Fitting an antibody Fv to a basic helical surface of ribosomal protein S13/S15

This site asks a binder to cover exposed hydrophobic side chains on helices crowded with lysine and arginine, whose charges are costly to take out of water. The target is a ribosomal protein S13/S15 N-terminal domain-containing protein from Mesangiospermae, and the sequence may be just one domain of it.

Target: MCITVKCYLGLAPEIPEDLYHLIKKAVAIRKHLERNRKDKDSKFRLILVESRIHRLARYYKRTKKLPPVWKYESTTASTLVA

Starting Fv: VH: EVKLLESGPGLVQPSQTLSLTCTVSGFSAPKYMDSWVRQPPGKGLEWIAAIINEGDALYNSALKSRLSINRDTSKSQVFLKMNSLQTEDTAIYFCTRLEVRELEFYWGPGTMVTVSS VL: DIQMTQSPPSLSASLGDKVTITCQASQDVDSFLAWYQQKPGKAPRQLIRYASSLSLGTPSRFSGSGSGRDFSFSISNVASEDIASYYCLQLDSGWTFGAGTKLEIK

The predicted pose of the binder on its target:
């Protein structure tokens, strides 16, 4: 799925749709936590979402739908979904 | 080989405080989440509490006022305290660790706690 | 609190049957649902994570599906070693187990 300007220009890889939606969810949870630092449920939920992101990315690297050097980083993930 | 082992008092009296320790060995991953789960005899599983590396804790809302979960990461131990024990707290208590990157849960064999006069 | 309604509470099956257990959440839990097997006197064992992903060592005859509020767990080609209790667990907000399903073999 090519959903960023960089991807359409060939400057970033396509992100599979299910992985993109997980990343978008993680970014939303992290943004929510900036304003709600004591929301413990969301902290635990973010851990689980990011865990699934890492596993799904590893699967897509193995099946060659993502470059092997591709990495999810929580600090910069918002740039992947803008 | 990852191993979790619960230890606790076995038999306690009503109104006393339960203290449980879970000791984890053979675990090397950097991100994990620890939990306590109990099971009264002949009944289903009940989640009690969880703790993450940063020390934040989440508690079962019905039990929250009586619970405290803590850890000592240098000794790879997780602790549960439960105040004001009643006979309804009789259960097998399990600890479990989620290795976050692989999404793998590791369980201890459980320790029986009997609350009886 | 999220309630998990698991059904049926018990099942009787013949060897080789396909059985299905359901869980319904009182609110949307996305795909943050796991399925556990517990044999008598043993610790629970996770079979399925994230509603449909097999955990390490889970035979392929186990499967899960669903998202949101409605989830299913199936065992195809039921074998004698499948005699156990089965639980769903939601991991979205707090952690809540279903009441369990006891599987027996005729």
């Amino acid at each position: 799925m090519c959903i960023t300007v960089k991807c359409y220009l060939g400057l970033a890889p396509e992100i599979p749709e299910d992985l993109y939606h997980l990343i978008k969810k993680a970014v939303a949870i992290r943004k929510h936590l900036e304003r709600n630092r004591k929301d413990k449920d969301s902290k635990f939920r973010l851990i689980l979402v990011e865990s699934r992101i890492h596993r799904l990315a590893r699967y897509y690297k193995r099946t060659k739908k993502l470059p092997p050097v591709w990495k999810y980083e929580s600090t910069t993930a918002s740039t992947l979904v803008a | 080989e990852v191993k979790l082992l619960e230890s606790g008092p076995g038999l306690v009296q009503p109104s006393q405080t339960l203290s449980l320790t879970c000791t984890v060995s053979g675990f090397s991953a950097p991100k994990y989440m620890d939990s306590w789960v109990r099971q009264p005899p002949g009944k289903g599983l009940e989640w009690i509490a969880a703790i993450i590396n940063e020390g934040d804790a989440l508690y079962n809302s019905a039990l929250k006022s009586r619970l405290s979960i803590n850890r000592d990461t240098s000794k790879s131990q997780v602790f549960l305290k439960m105040n004001s024990l009643q006979t309804e707290d009789t259960a097998i208590y399990f600890c479990t660790r989620l290795e976050v990157r692989e999404l793998e849960f590791y369980w201890g064999p459980g320790t029986m706690v009997t609350v009886s006069s | 609190d999220i309630q998990m309604t698991q059904s049926p509470p018990s099942l009787s099956a013949s060897l080789g049957d396909k059985v299905t257990i359901t869980c319904q959440a009182s609110q949307d839990v996305d795909s943050f649902l796991a399925w556990y097997q517990q044999k008598p006197g043993k610790a629970p064992r996770q079979l399925i994570r994230y509603a449909s992903s097999l955990s390490l060592g889970t035979p392929s005859r186990f499967s899960g599906s669903g998202s949101g509020r409605d989830f299913s767990f199936s065992i195809s080609n039921v074998a004698s070693e499948d005699i156990a209790s089965y639980y769903c667990l939601q991991l979205d907000s707090g952690w809540t187990f279903g009441a369990g399903t006891k599987l027996e073999i005729k």

Binder residues carry H: or L: for the heavy or light chain, and target residues have no prefix. Numbering is sequential along each chain. Every structure here, and every gain, loss or lack of change, is computed rather than measured.

1. H:R101E is predicted to stabilize the complex and is carried forward. In CDR-H3, H:Arg101 holds a positive charge close to Arg58. The glutamate only grazes Ser51 and Arg58, so the benefit probably comes from relieving repulsion. A salt bridge also appears between L:Asp92 and Lys25.

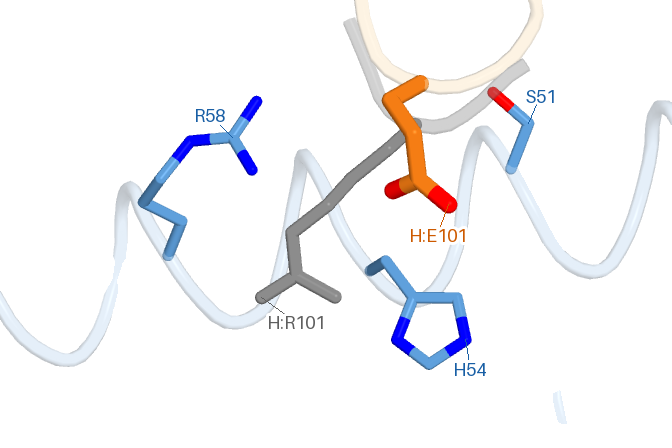
H:R101E beside Ser51, His54 and Arg58, with the old side chain gray, the new one orange and target residues blue. In every panel, a dashed line is a polar contact in that particular model; the description keeps to bonds found in a majority of the models.

2. H:A50F is predicted to destabilize the complex severely relative to the best design so far. H:Ala50 in CDR-H2 rests against Phe44, apparently leaving no room for a ring. The variant yields no reliable structure in which to check this.

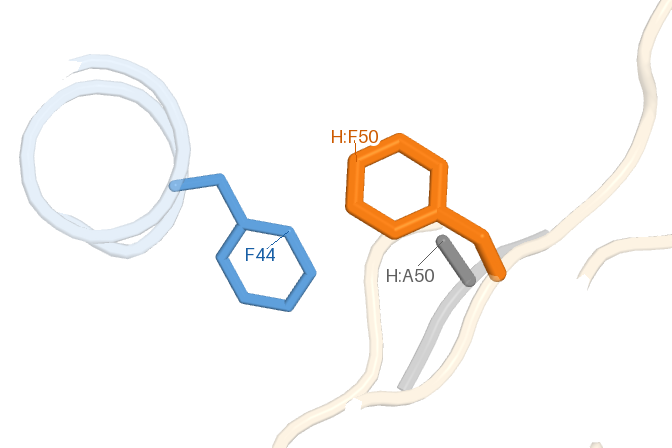
H:A50F with target Phe44.

3. With L:Y50F, the prediction is a less stable complex. Either ring at this CDR-L2 position lies against Arg52, and L:Asp92 gains packing with Arg45, so the contacts do not explain why losing the hydroxyl hurts.

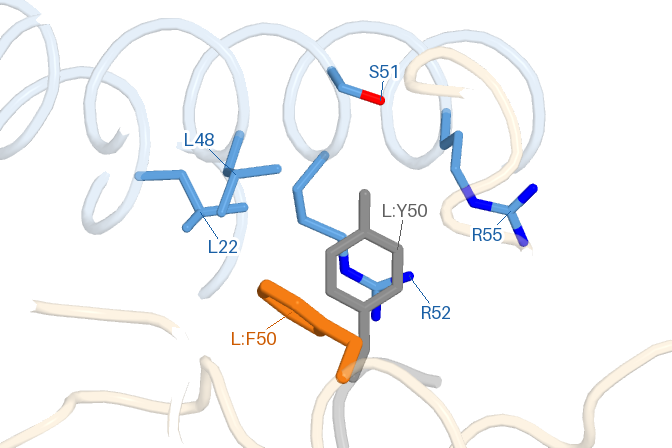
L:Y50F among Leu48, Arg52 and Arg55.

4. Adding a hydroxyl in CDR-L1, L:F32Y, is predicted to destabilize the complex. The ring still covers Leu48, Val49 and Arg52, but the L:Asp92 bridge to Lys25 disappears, as does the H:Ile52 contact with Lys43. A polar group may fit this partly hydrophobic patch poorly and shift the binder.

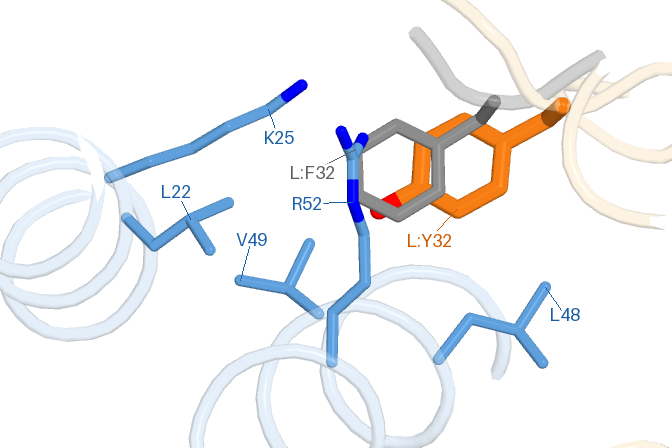
L:F32Y near Lys25, Leu48, Val49 and Arg52.

5. L:G94L is predicted to stabilize the complex, and it joins H:R101E in the best design so far. This CDR-L3 position keeps its backbone hydrogen bond to Asp41 and now has a side chain to lay against that residue. The added packing seems to outweigh a lost contact between H:Ile52 and Lys43.

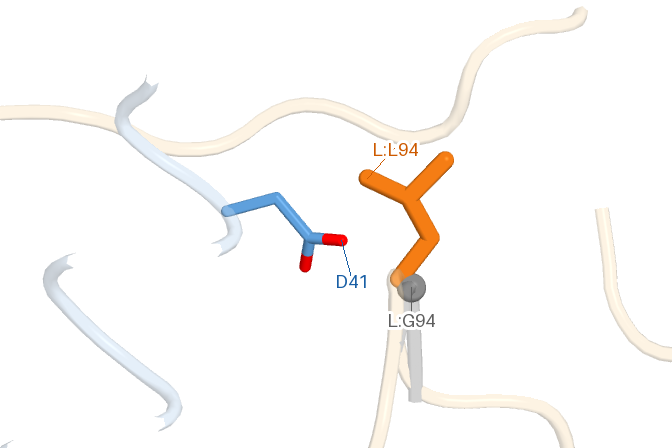
L:G94L with target Asp41.

6. Next door, L:S93N is predicted to destabilize the complex strongly. L:Ser93 hydrogen-bonds to Asp41, whereas asparagine merely brushes Asp41 and Arg45. The longer amide, although polar, presumably cannot place a donor where the hydroxyl sits.

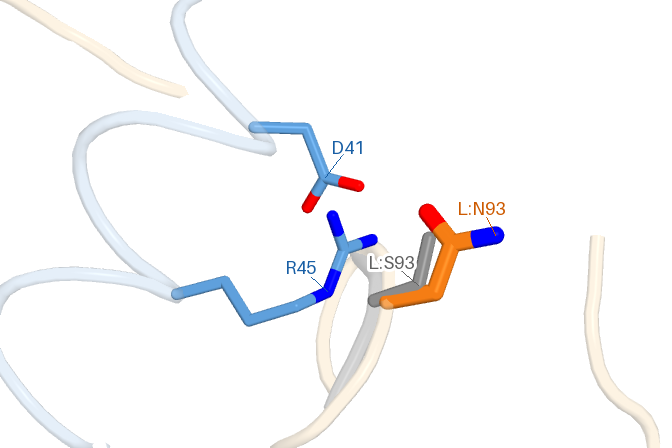
L:S93N beside Asp41 and Arg45.

7. A large destabilization is predicted for H:L58F. The leucine, in CDR-H2, nestles against Lys40, Asp41 and Phe44. A rigid ring may not fit the same space, though the variant's placement is too uncertain to show it.

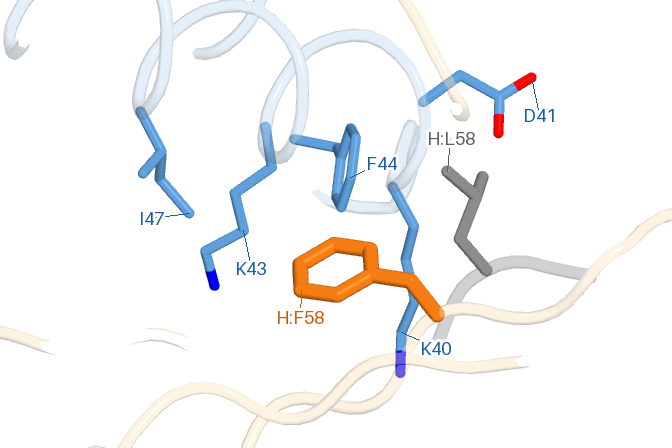
H:L58F near Lys40, Asp41 and Phe44.

8. The replacement H:D56Q is predicted to destabilize the complex greatly. H:Asp56 in CDR-H2 forms salt bridges with Lys40 and Lys43. Glutamine touches and hydrogen-bonds to Lys43 but loses Lys40, suggesting that these lysines need a negative charge opposite them.

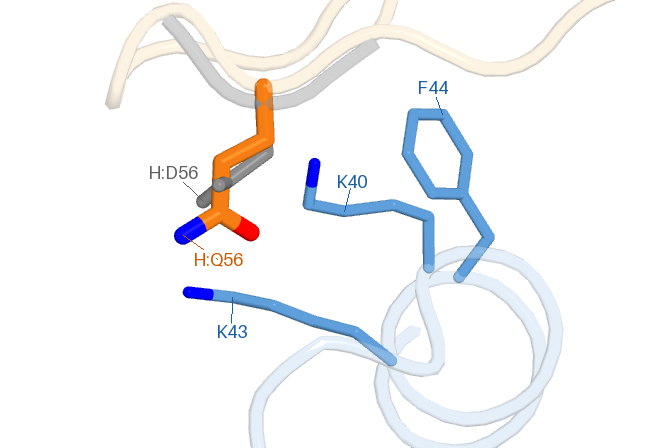
H:D56Q with Lys40, Lys43 and Phe44.

9. H:L98R, in CDR-H3, brings a steep predicted loss of stability. The leucine makes only glancing contact with Leu48, and no dependable binding geometry emerges with arginine. Placing a long, positive side chain near the hydrophobic part of a basic surface is a plausible cause.

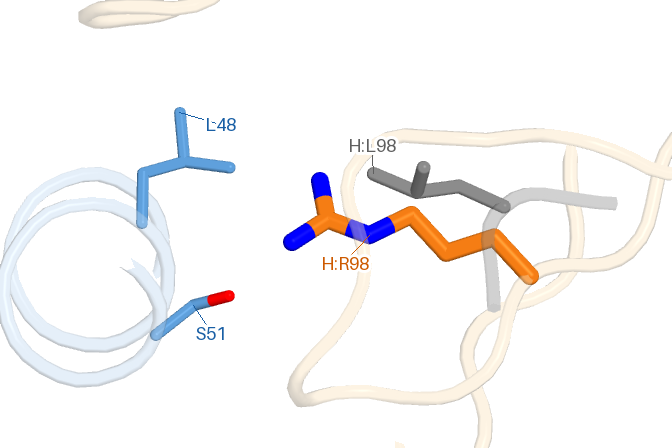
H:L98R near Leu48 and Ser51.

10. H:L58W is predicted to destabilize the complex sharply. Tryptophan hydrogen-bonds to the Lys40 backbone and trades leucine's Asp41 contact for Lys43, while CDR-H3 gains backbone hydrogen bonds to Arg55 and Arg58. However, H:Asp56 loses its bridge to Lys40, H:Ile52 leaves Phe44 and H:Met33 leaves Leu48. The bulky ring appears to disturb more valuable interactions than it adds.

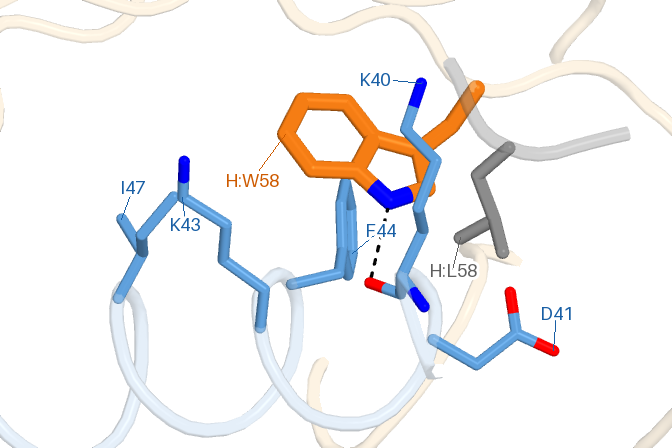
H:L58W among Lys40, Lys43 and Phe44.

11. H:L103W leaves predicted stability essentially unchanged and is not kept. Leucine at this CDR-H3 position leans on Arg55, while tryptophan reaches Leu48 instead, apparently an even exchange.

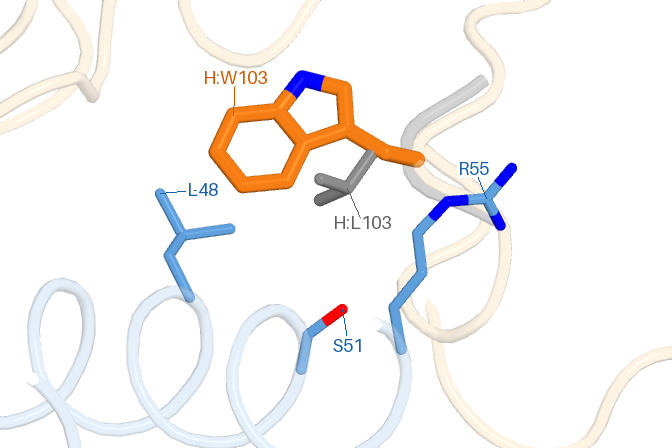
H:L103W with Leu48, Ser51 and Arg55.

12. This step, H:L58Y, is predicted to destabilize the complex severely. No trustworthy structure shows what becomes of leucine's contacts with Lys40, Asp41 and Phe44. Since phenylalanine and tryptophan fare similarly, aromatic size or shape is a likelier problem than the hydroxyl.

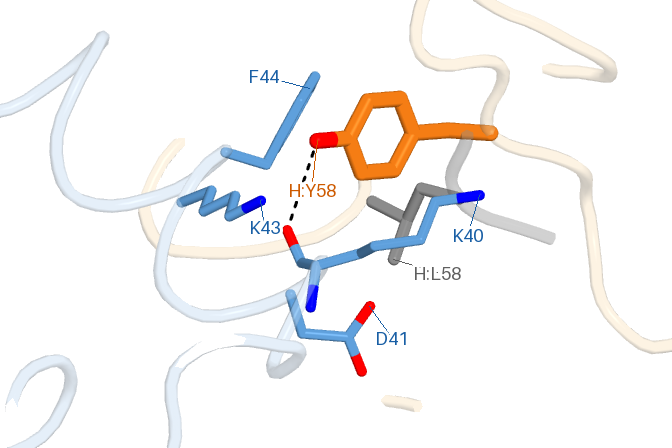
H:L58Y beside Lys40, Asp41, Lys43 and Phe44.

13. For L:S93A, the prediction is strong destabilization. Alanine cannot make serine's hydrogen bond and hardly reaches Asp41. Together with the asparagine result, this points to a need for a precisely placed donor.

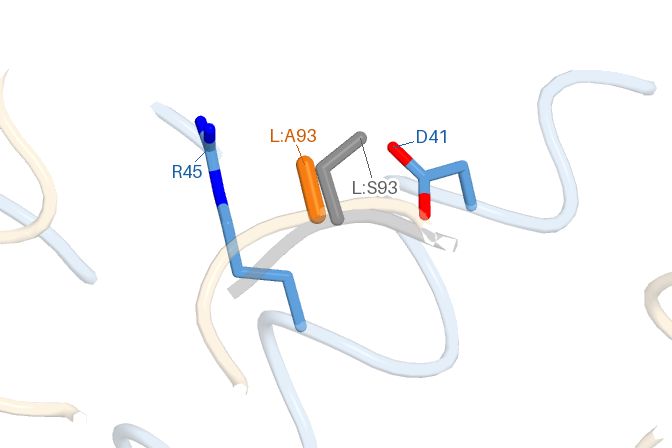
L:S93A with Asp41 and Arg45.

14. H:A57T is predicted to destabilize the complex. Both alanine and threonine at this CDR-H2 position only skim Lys40 and Phe44, so the contacts offer no explanation.

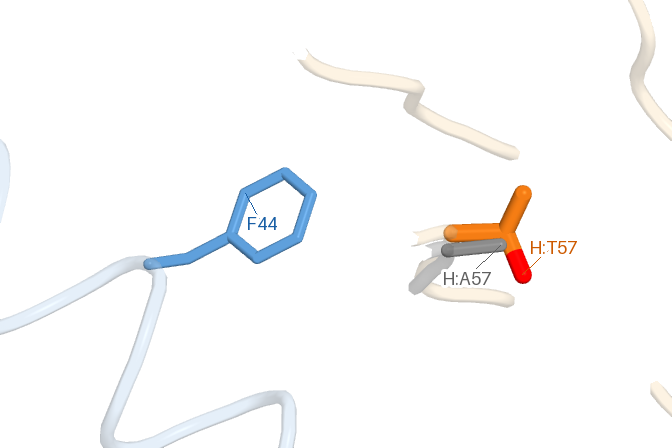
H:A57T near target Phe44.

15. In CDR-L3, L:W95M is predicted to destabilize the complex greatly. Tryptophan sits against Leu48, whereas methionine finds no consistent partner on the target. H:Met33 also loses Ile47 and Leu48, and Phe44 exchanges H:Ala50 for H:Leu98 and H:Val100. The indole may therefore brace the neighbouring heavy-chain packing as well.

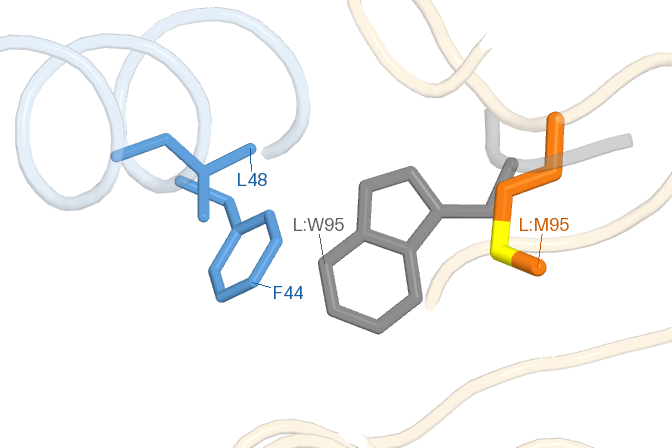
L:W95M with Phe44 and Leu48.

16. L:D92Y is predicted to stabilize the complex and enters the best design so far. This CDR-L3 aspartate forms salt bridges with Lys25 and Arg45. Tyrosine gives those up, but lies against both residues, hydrogen-bonds to Lys25 and retains the backbone hydrogen bond to Arg45. Lysine and arginine have long hydrocarbon stems, and covering them may be worth more here than pairing their charges.

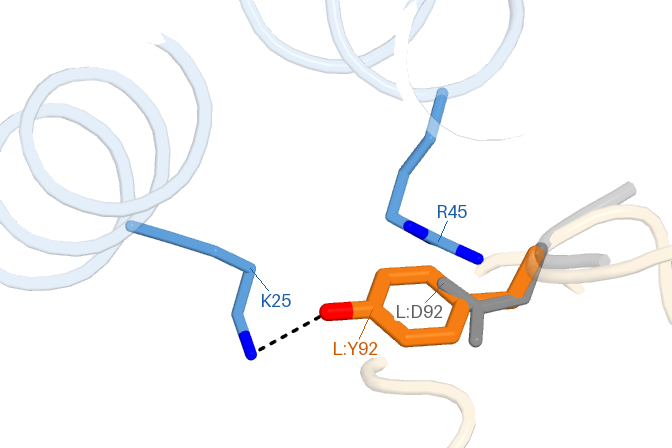
L:D92Y beside Lys25 and Arg45.

17. H:I52S is predicted to be about neutral, so isoleucine stays. Serine in this CDR-H2 position keeps the Phe44 contact but drops Ile47, and H:Asp56 loses its packing against Lys43. Those contacts seem to contribute little on balance.

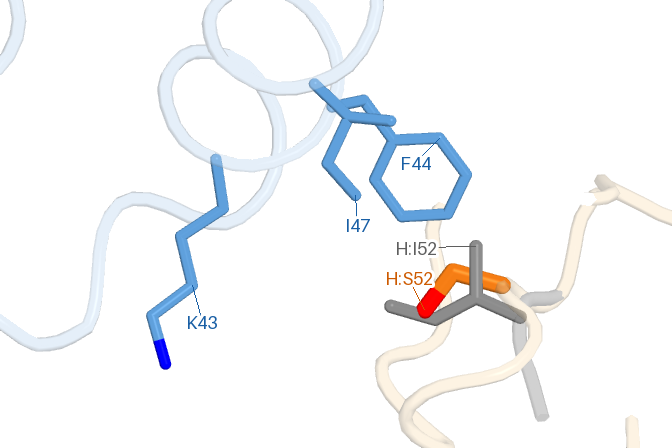
H:I52S near Lys43, Phe44 and Ile47.

The best design overall is H:R101E + L:G94L + L:D92Y, predicted to form a far more stable complex than the starting Fv, with a confidently modelled interface.

Final Fv: VH: EVKLLESGPGLVQPSQTLSLTCTVSGFSAPKYMDSWVRQPPGKGLEWIAAIINEGDALYNSALKSRLSINRDTSKSQVFLKMNSLQTEDTAIYFCTRLEVEELEFYWGPGTMVTVSS VL: DIQMTQSPPSLSASLGDKVTITCQASQDVDSFLAWYQQKPGKAPRQLIRYASSLSLGTPSRFSGSGSGRDFSFSISNVASEDIASYYCLQLYSLWTFGAGTKLEIK

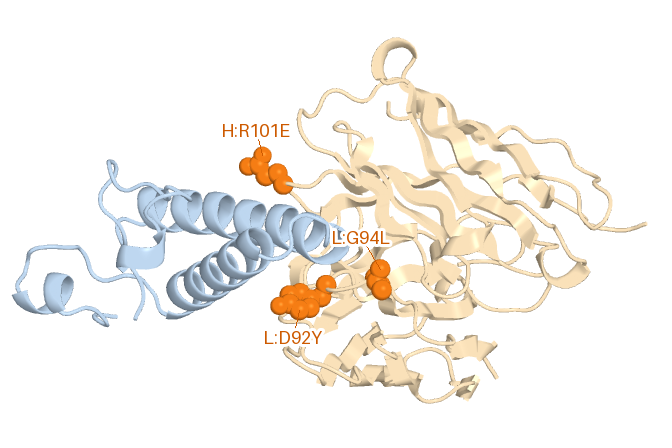
The whole final complex, with the target pale blue, the binder pale orange and the side chains changed from the start as orange spheres.

The predictions favor a close hydrophobic fit over Phe44, Ile47, Leu48 and Val49. That means retaining H:Met33, with a small side chain at H:Ala50, an aliphatic one at H:Leu58, a plain ring at L:Phe32 and a large ring at L:Trp95. H:Ile52 and H:Leu103 each tolerate the one replacement tried.

Around that patch, they favor heavy-chain acids facing the target's bases: H:Asp56 for Lys40 and Lys43, H:Glu102 for Arg55, and H:Glu101, which forms a salt bridge with Arg58 in the final model. On the light chain, tyrosine suits basic partners, with L:Tyr92 against Lys25 and Arg45 and L:Tyr50 against Arg52. Asp41 is best served by the short hydroxyl of L:Ser93 and the backbone and packing of L:Leu94.

The changes to avoid, as computed, are aromatics in place of H:Ala50 or H:Leu58, arginine at H:98 or H:101, tyrosine at L:32, threonine at H:57, and loss of the H:Asp56 charge, the L:Trp95 ring or the hydroxyl of L:Ser93 or L:Tyr50.